The binder covered a largely helical surface of an ACB domain-containing protein from a viral metagenome. Leucines and tyrosines formed the middle of this surface, with charged side chains and a loop around them.

Target sequence: MELNLEQQFQDYVALIKTKDPLPSDSDLLILYGLYKQSTQGDCNTPQPWSIQLAARARWDAWYKNYGMDRNVAMEKYIEKVNELMDEQNGGQ

The starting design was a 64-residue minibinder whose first helix lay against the loop, while its second helix made most of the contacts.

Starting sequence: MSKEEIFEKYRKRAQKIVKRVLARARRESSSGNSSSAIIKAIIYLSIYLDMMAQELQRELKKLQ

Predicted complex (target, then binder):
């Protein structure tokens, strides 16, 4: 049933923490943006100044998914984690 | 799970991620660009730990 989506999302939040090697910088930001959209909805804070490197990167990642339905964001987060965990097994 | 157990779980997770990110930064520094590696590590940790702080807050709320 659809009540399982939130639980599946939380299971995948736990799962990605086992990934070795760590996600790349760009993949971490993708996960961050989808996590924020899933848990808090649309970005509702002012954009930080570009000189605030970490805060700006987090904000931009969150804002990228503006307007995305929370359930869609959860599904995309799960898909991204599956993609990353498959890379762990496949290597390059 | 008690409040104290939740804090300990996230403390251990935070300690582990800090160690892993620093180990990655050391490998990048031995490739000859140590300043860049440290700055990248700080930014990475900021992003990762922000998510973990929100996860912690969610778990604490579930106790209520």
């Amino acid at each position: 049933m659809e009540l399982n989506l939130e639980q599946q999302f939380q299971d995948y939040v736990a799962l990605i923490k086992t990934k070795d090697p760590l996600p790349s910088d760009s993949d971490l930001l993708i996960l961050y943006g989808l996590y924020k959209q899933s848990t808090q909805g649309d970005c509702n804070t002012p954009q930080p100044w570009s000189i605030q490197l970490a805060a700006r990167a987090r904000w931009d990642a969150w804002y990228k998914n503006y307007g995305m339905d929370r359930n869609v964001a959860m599904e995309k987060y799960i898909e991204k984690v599956n993609e990353l965990m498959d890379e762990q097994n496949g290597g390059q | 799970m008690s409040k104290e157990e939740i804090f300990e779980k996230y403390r251990k997770r935070a300690q582990k991620i800090v160690k892993r990110v620093l180990a990655r930064a050391r490998r990048e520094s031995s490739s000859g660009n140590s300043s860049s590696a440290i700055i990248k590590a700080i930014i990475y940790l900021s992003i990762y730990l922000d998510m973990m702080a929100q996860e912690l807050q969610r778990e604490l709320k579930k106790l209520q």

All structures and outcomes here were computed, and none was measured in an experiment.

## Variant 1

R20Y/V21W was a far poorer predicted binder than the start. On the first helix, Tyr20 still rested against target Leu22 but lacked the arginine's salt bridge to Asp20 and hydrogen bond to the Lys19 backbone. Trp21 only grazed target Asp25, apparently offering little in return.

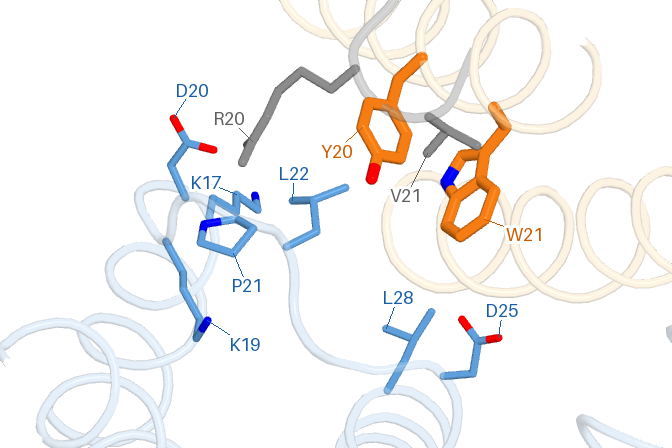
R20Y/V21W beside target Lys19, Asp20, Leu22 and Asp25, with old side chains in gray, new ones in orange and target residues in blue. In every panel, a dashed line is a polar contact in that particular model; the description keeps to bonds found in a majority of the models.

## Variant 2

V21T/I39K/I47A gave a predicted gain and became the running best. On the second helix, Ala47 kept contact with target Tyr32 and Arg58 while giving up Leu28 and Leu29, and Lys39 newly reached target Leu53. Position 21 remained peripheral. The smaller alanine may have let the helix settle differently, since binder Asp50 gained a salt bridge to target Lys36, but no mutation was tested alone.

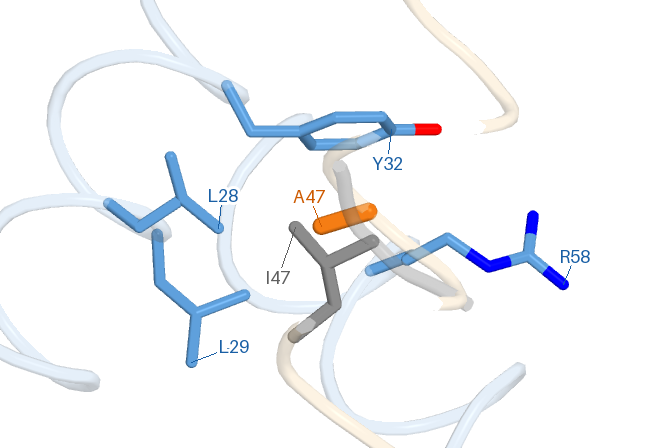
I47A among target Leu28, Leu29, Tyr32 and Arg58.

## Variant 3

With R13L/M52L the modelled interface improved, and both mutations were carried forward. Arg13 and Met52 had made little contact in the previous design, whereas the leucines, one from each helix, both lay against target Lys17. They plausibly suited the hydrocarbon stretch of that lysine.

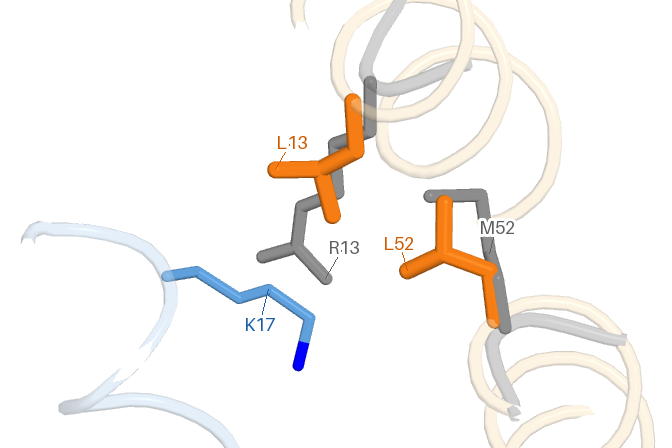
R13L/M52L around target Lys17.

## Variant 4

I17V/K39G was about level by the score, so the running best stood. Valine preserved the isoleucine's contact with target Leu22, while glycine lost the lysine's contact with target Leu53, suggesting that the latter was dispensable.

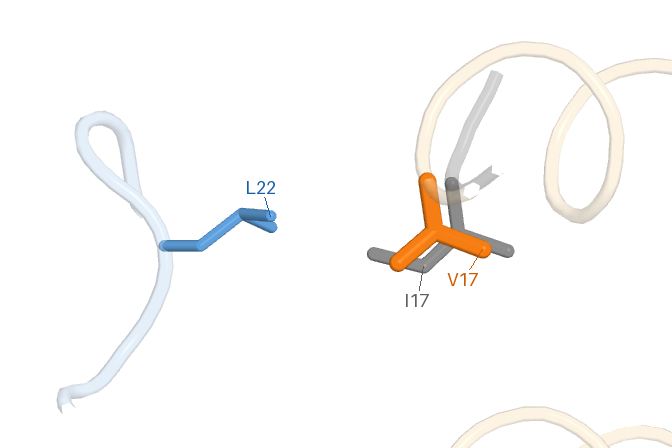
I17V next to target Leu22.

## Variant 5

D50E/L52I was computed to be roughly neutral and was not kept. The longer Glu50 retained the bonds to target Tyr32 and Lys36 and added a salt bridge to target Arg58. Ile52, however, scarcely reached target Lys17, which also lost its salt bridge to binder Glu55. These changes may have cancelled out.

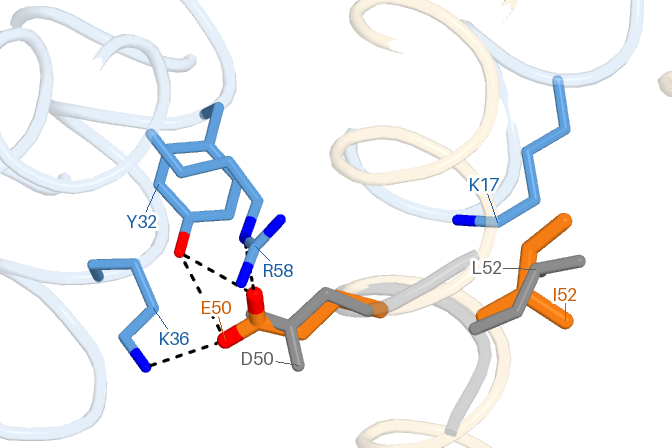
D50E/L52I with target Lys17, Tyr32, Lys36 and Arg58.

## Variant 6

R20I/S46Q was inferior to the running best by the score. Ile20 touched target Leu22 but could not reproduce the arginine's polar bonds to Lys19 and Asp20. Gln46 kept the serine's hydrogen bond to target Arg58, making the lost loop contacts the likelier cause.

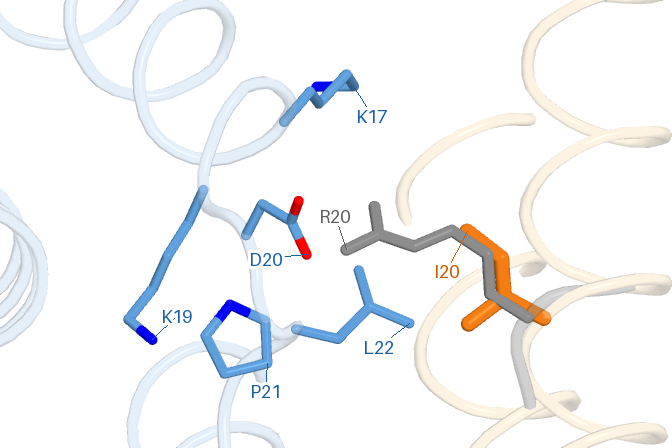
R20I beside target Lys19, Asp20 and Leu22.

## Variant 7

I17L/E55Y brought a large predicted loss. Leu17 maintained contact with target Leu22. Tyr55 lay against target Val13 and Lys17, but without the glutamate's salt bridge to that lysine or its contact with Tyr35. Binder Asp50 also lost its bridge to target Lys36, so the bulky ring may have disturbed the fit further along the helix.

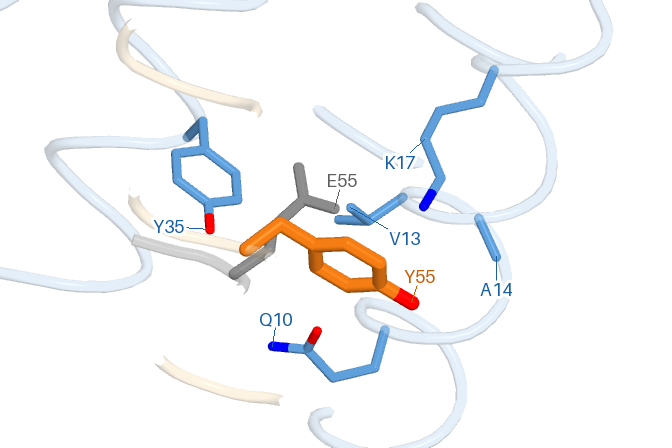
E55Y near target Val13, Lys17 and Tyr35.

## Variant 8

Y44F/Y48W left the modelled interface about as good as before and was set aside. Phe44 kept the tyrosine's packing but, lacking a hydroxyl, lost the hydrogen bond to the backbone of target Pro23. Trp48 spread beyond target Leu28 to Lys17, Leu22 and Pro23, perhaps compensating.

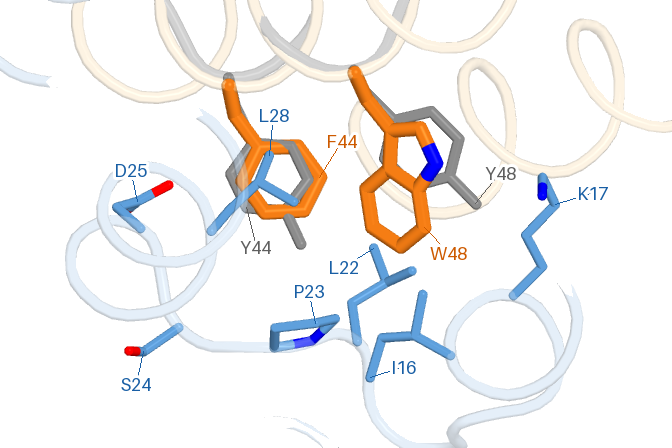
Y44F/Y48W against target Lys17, Leu22, Pro23, Asp25 and Leu28.

## Variant 9

S46Q/M51I/L52D was computed to be strongly unfavorable. Gln46 and Ile51 kept their predecessors' partners. Asp52 replaced the leucine's packing on target Lys17 with a salt bridge, while binder Glu55 lost its own bridge to that lysine. Placing a charge where a nonpolar side chain had fitted may have been costly.

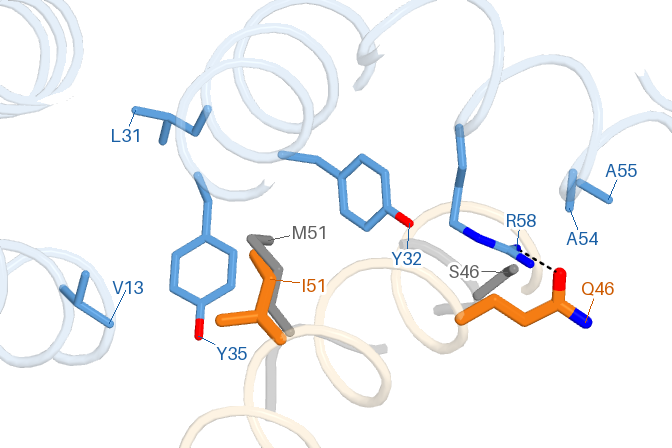
M51I and S46Q with target Tyr32, Tyr35 and Arg58.

## Variant 10

Under A47L/M51Q/E55I the modelled interface deteriorated sharply. No reliable binding pose emerged, so the new contacts were unknown. The original residues had covered target Tyr32 and Tyr35 and paired with Lys17, and altering size, polarity and charge together probably spoiled that match.

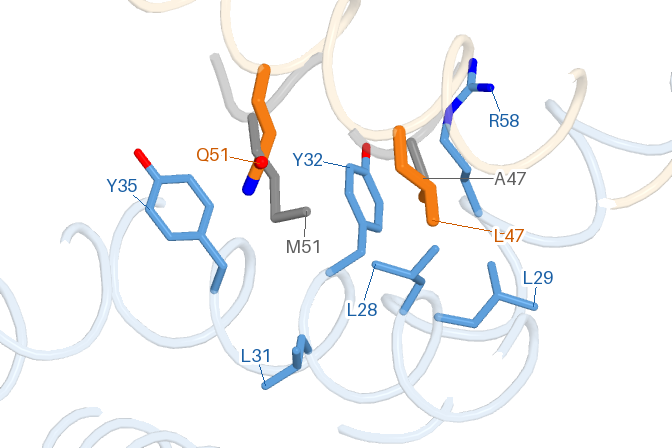
A47L and M51Q near target Leu28, Tyr32, Tyr35 and Arg58.

## Variant 11

Y48S/L52T/R58E was far inferior by the score, and the binder could not be placed with confidence. Its Tyr48, Leu52 and Arg58 had rested on target Leu28, Lys17 and Gln10, respectively. Small polar side chains at the first two positions presumably left too little packing surface.

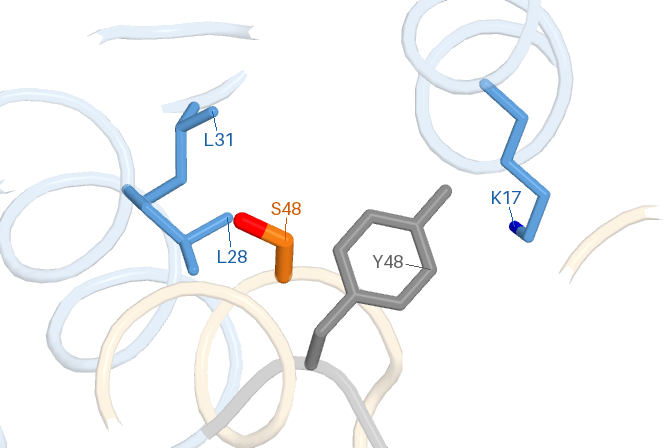
Y48S, laid onto the earlier design's pose, with target Lys17, Leu28 and Leu31.

## Variant 12

R20N/I42K/E55V produced a much poorer predicted binder, with no dependable pose. Ile42 had hardly met the target, but Arg20 and Glu55 had formed salt bridges to target Asp20 and Lys17. Removing both charges was a plausible cause.

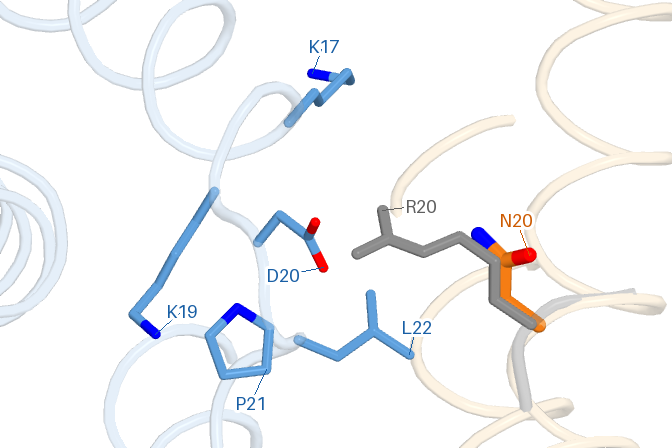
R20N, superimposed on the earlier design's pose, beside target Lys19, Asp20 and Leu22.

## Variant 13

K39I/I43E resulted in a large predicted loss. Ile39, the starting residue restored, touched target Leu53 as the lysine had. Position 43 shifted from target Leu53 and Ala54 to Ala54 and Ala57. Its new carboxylate sat on a nonpolar patch without a charged partner, which probably explained the decline.

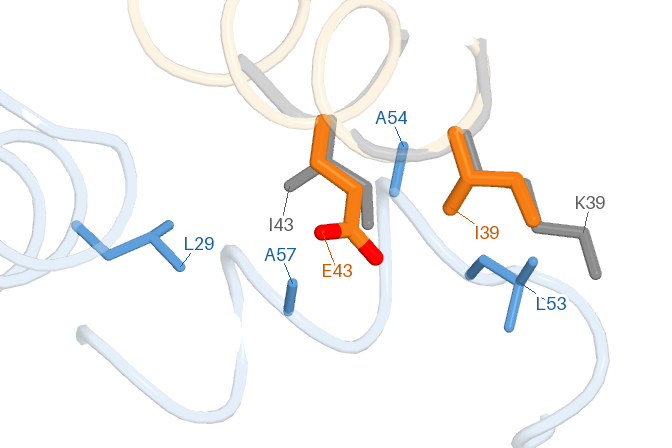
K39I/I43E with target Leu29, Leu53, Ala54 and Ala57.

## Variant 14

K40A/I42M/S46Y was computed to be unfavorable. Ala40 largely lost the lysine's contact with target Asp25, and Tyr46 traded the serine's hydrogen bond to target Arg58 for packing against that residue and Ala54. Position 42 stayed marginal. The extra bulk apparently did not repay the lost interactions.

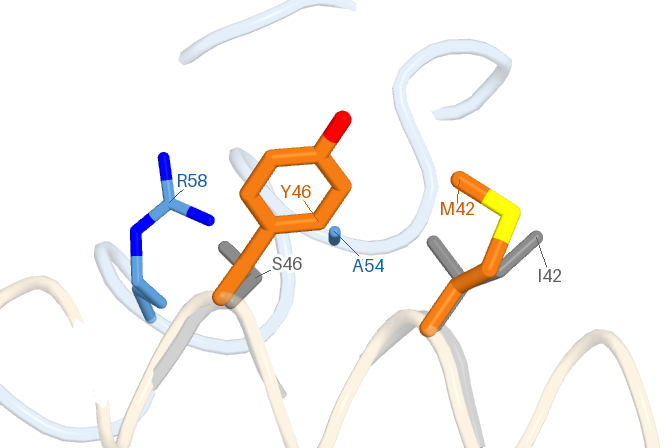
S46Y and I42M near target Ala54 and Arg58.

## Variant 15

For L13G/A47R/E55A the predicted loss was severe, and the pose was uncertain. The mutations removed two side chains that had engaged target Lys17. They also put a long cation where Ala47 had met target Arg58, possibly causing crowding and repulsion.

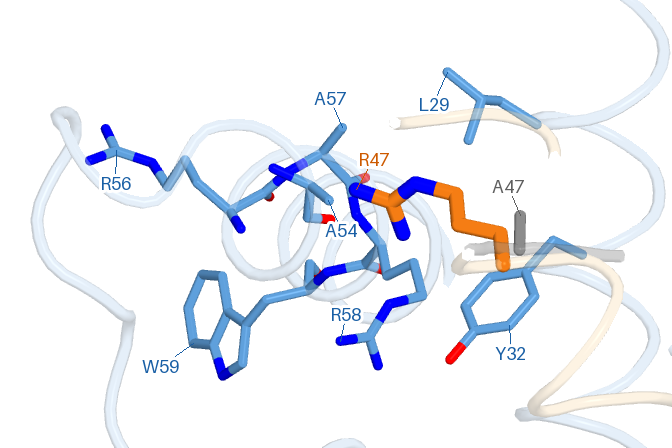
A47R, laid onto the earlier design's pose, among target Leu29, Tyr32 and Arg58.

## Variant 16

K40E/E55L/R58K was markedly inferior by the score and yielded no trustworthy pose. Glu40 may have repelled target Asp25, the former lysine's neighbor, and Leu55 could not pair with the charge of target Lys17. The swap at binder position 58, previously against target Gln10, was chemically milder.

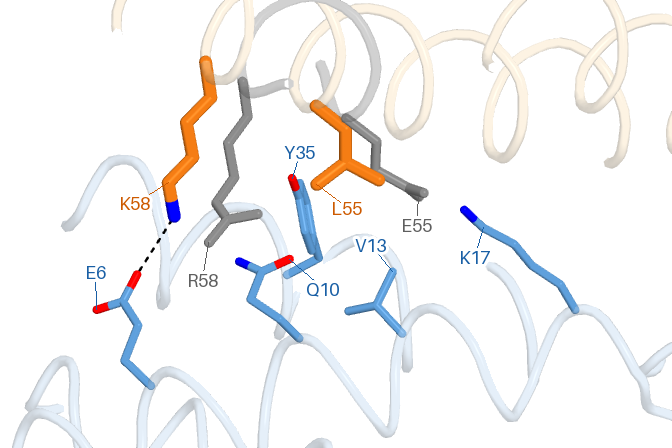
E55L and R58K with target Gln10, Val13, Lys17 and Tyr35.

## Variant 17

L13Y/S46E/A47G made the modelled interface deteriorate greatly. Leu13 had lain on target Lys17, and Ser46 and Ala47 had both met target Arg58. With no credible new pose, contacts could not explain the result, although glycine tends to destabilize helices.

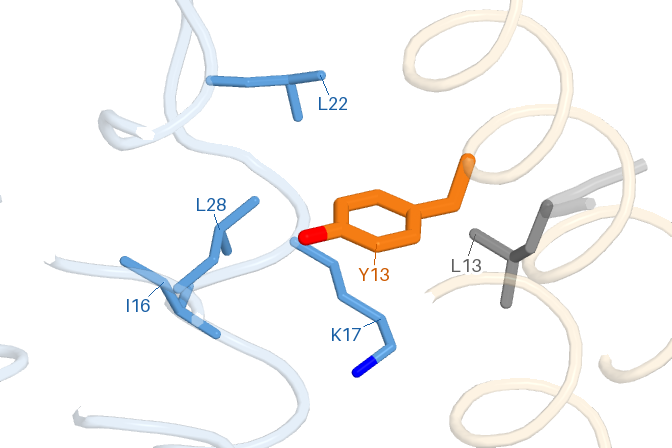
L13Y near target Ile16, Lys17, Leu22 and Leu28.

## The final design

The overall best was variant 3, which carried R13L/V21T/I39K/I47A/M52L relative to the start. It was a far better predicted binder than the starting design, with a confidently modelled interface.

Final sequence: MSKEEIFEKYRKLAQKIVKRTLARARRESSSGNSSSAIKKAIIYLSAYLDMLAQELQRELKKLQ

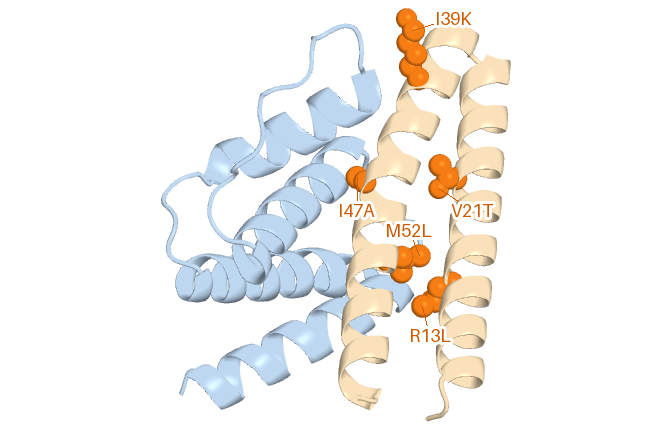
The final complex, with the target in pale blue, the binder in pale orange and side chains that differ from the start as orange spheres.

## What the target wants

The predictions favored a mostly nonpolar face on the binder's second helix: Ile43 on target Leu53 and Ala54, a small Ala47 against target Tyr32 and Arg58, and Met51 across target Tyr32 and Tyr35. Aromatic rings at binder positions 44 and 48 covered target Leu28 and the adjoining loop, with some freedom in ring type. Leucines at 13 and 52 were favored around target Lys17.

Polar residues completed the preferred interface. Binder Arg20 and Arg24 paired with target Asp20 and Asp25, Ser46 bonded to target Arg58, and either acid at position 50 engaged target Tyr32 and Lys36. Binder Glu55 spanned target Val13, Lys17 and Tyr35, although its salt bridge disappeared in some variants without a net penalty.

The predictions disfavored every variant that replaced binder Arg20, Ser46 or Glu55, put an acid at 43 or 52, or exchanged Ala47 for leucine, arginine or glycine. Those mutations always came with others, so they marked likely things to avoid without establishing individual causes.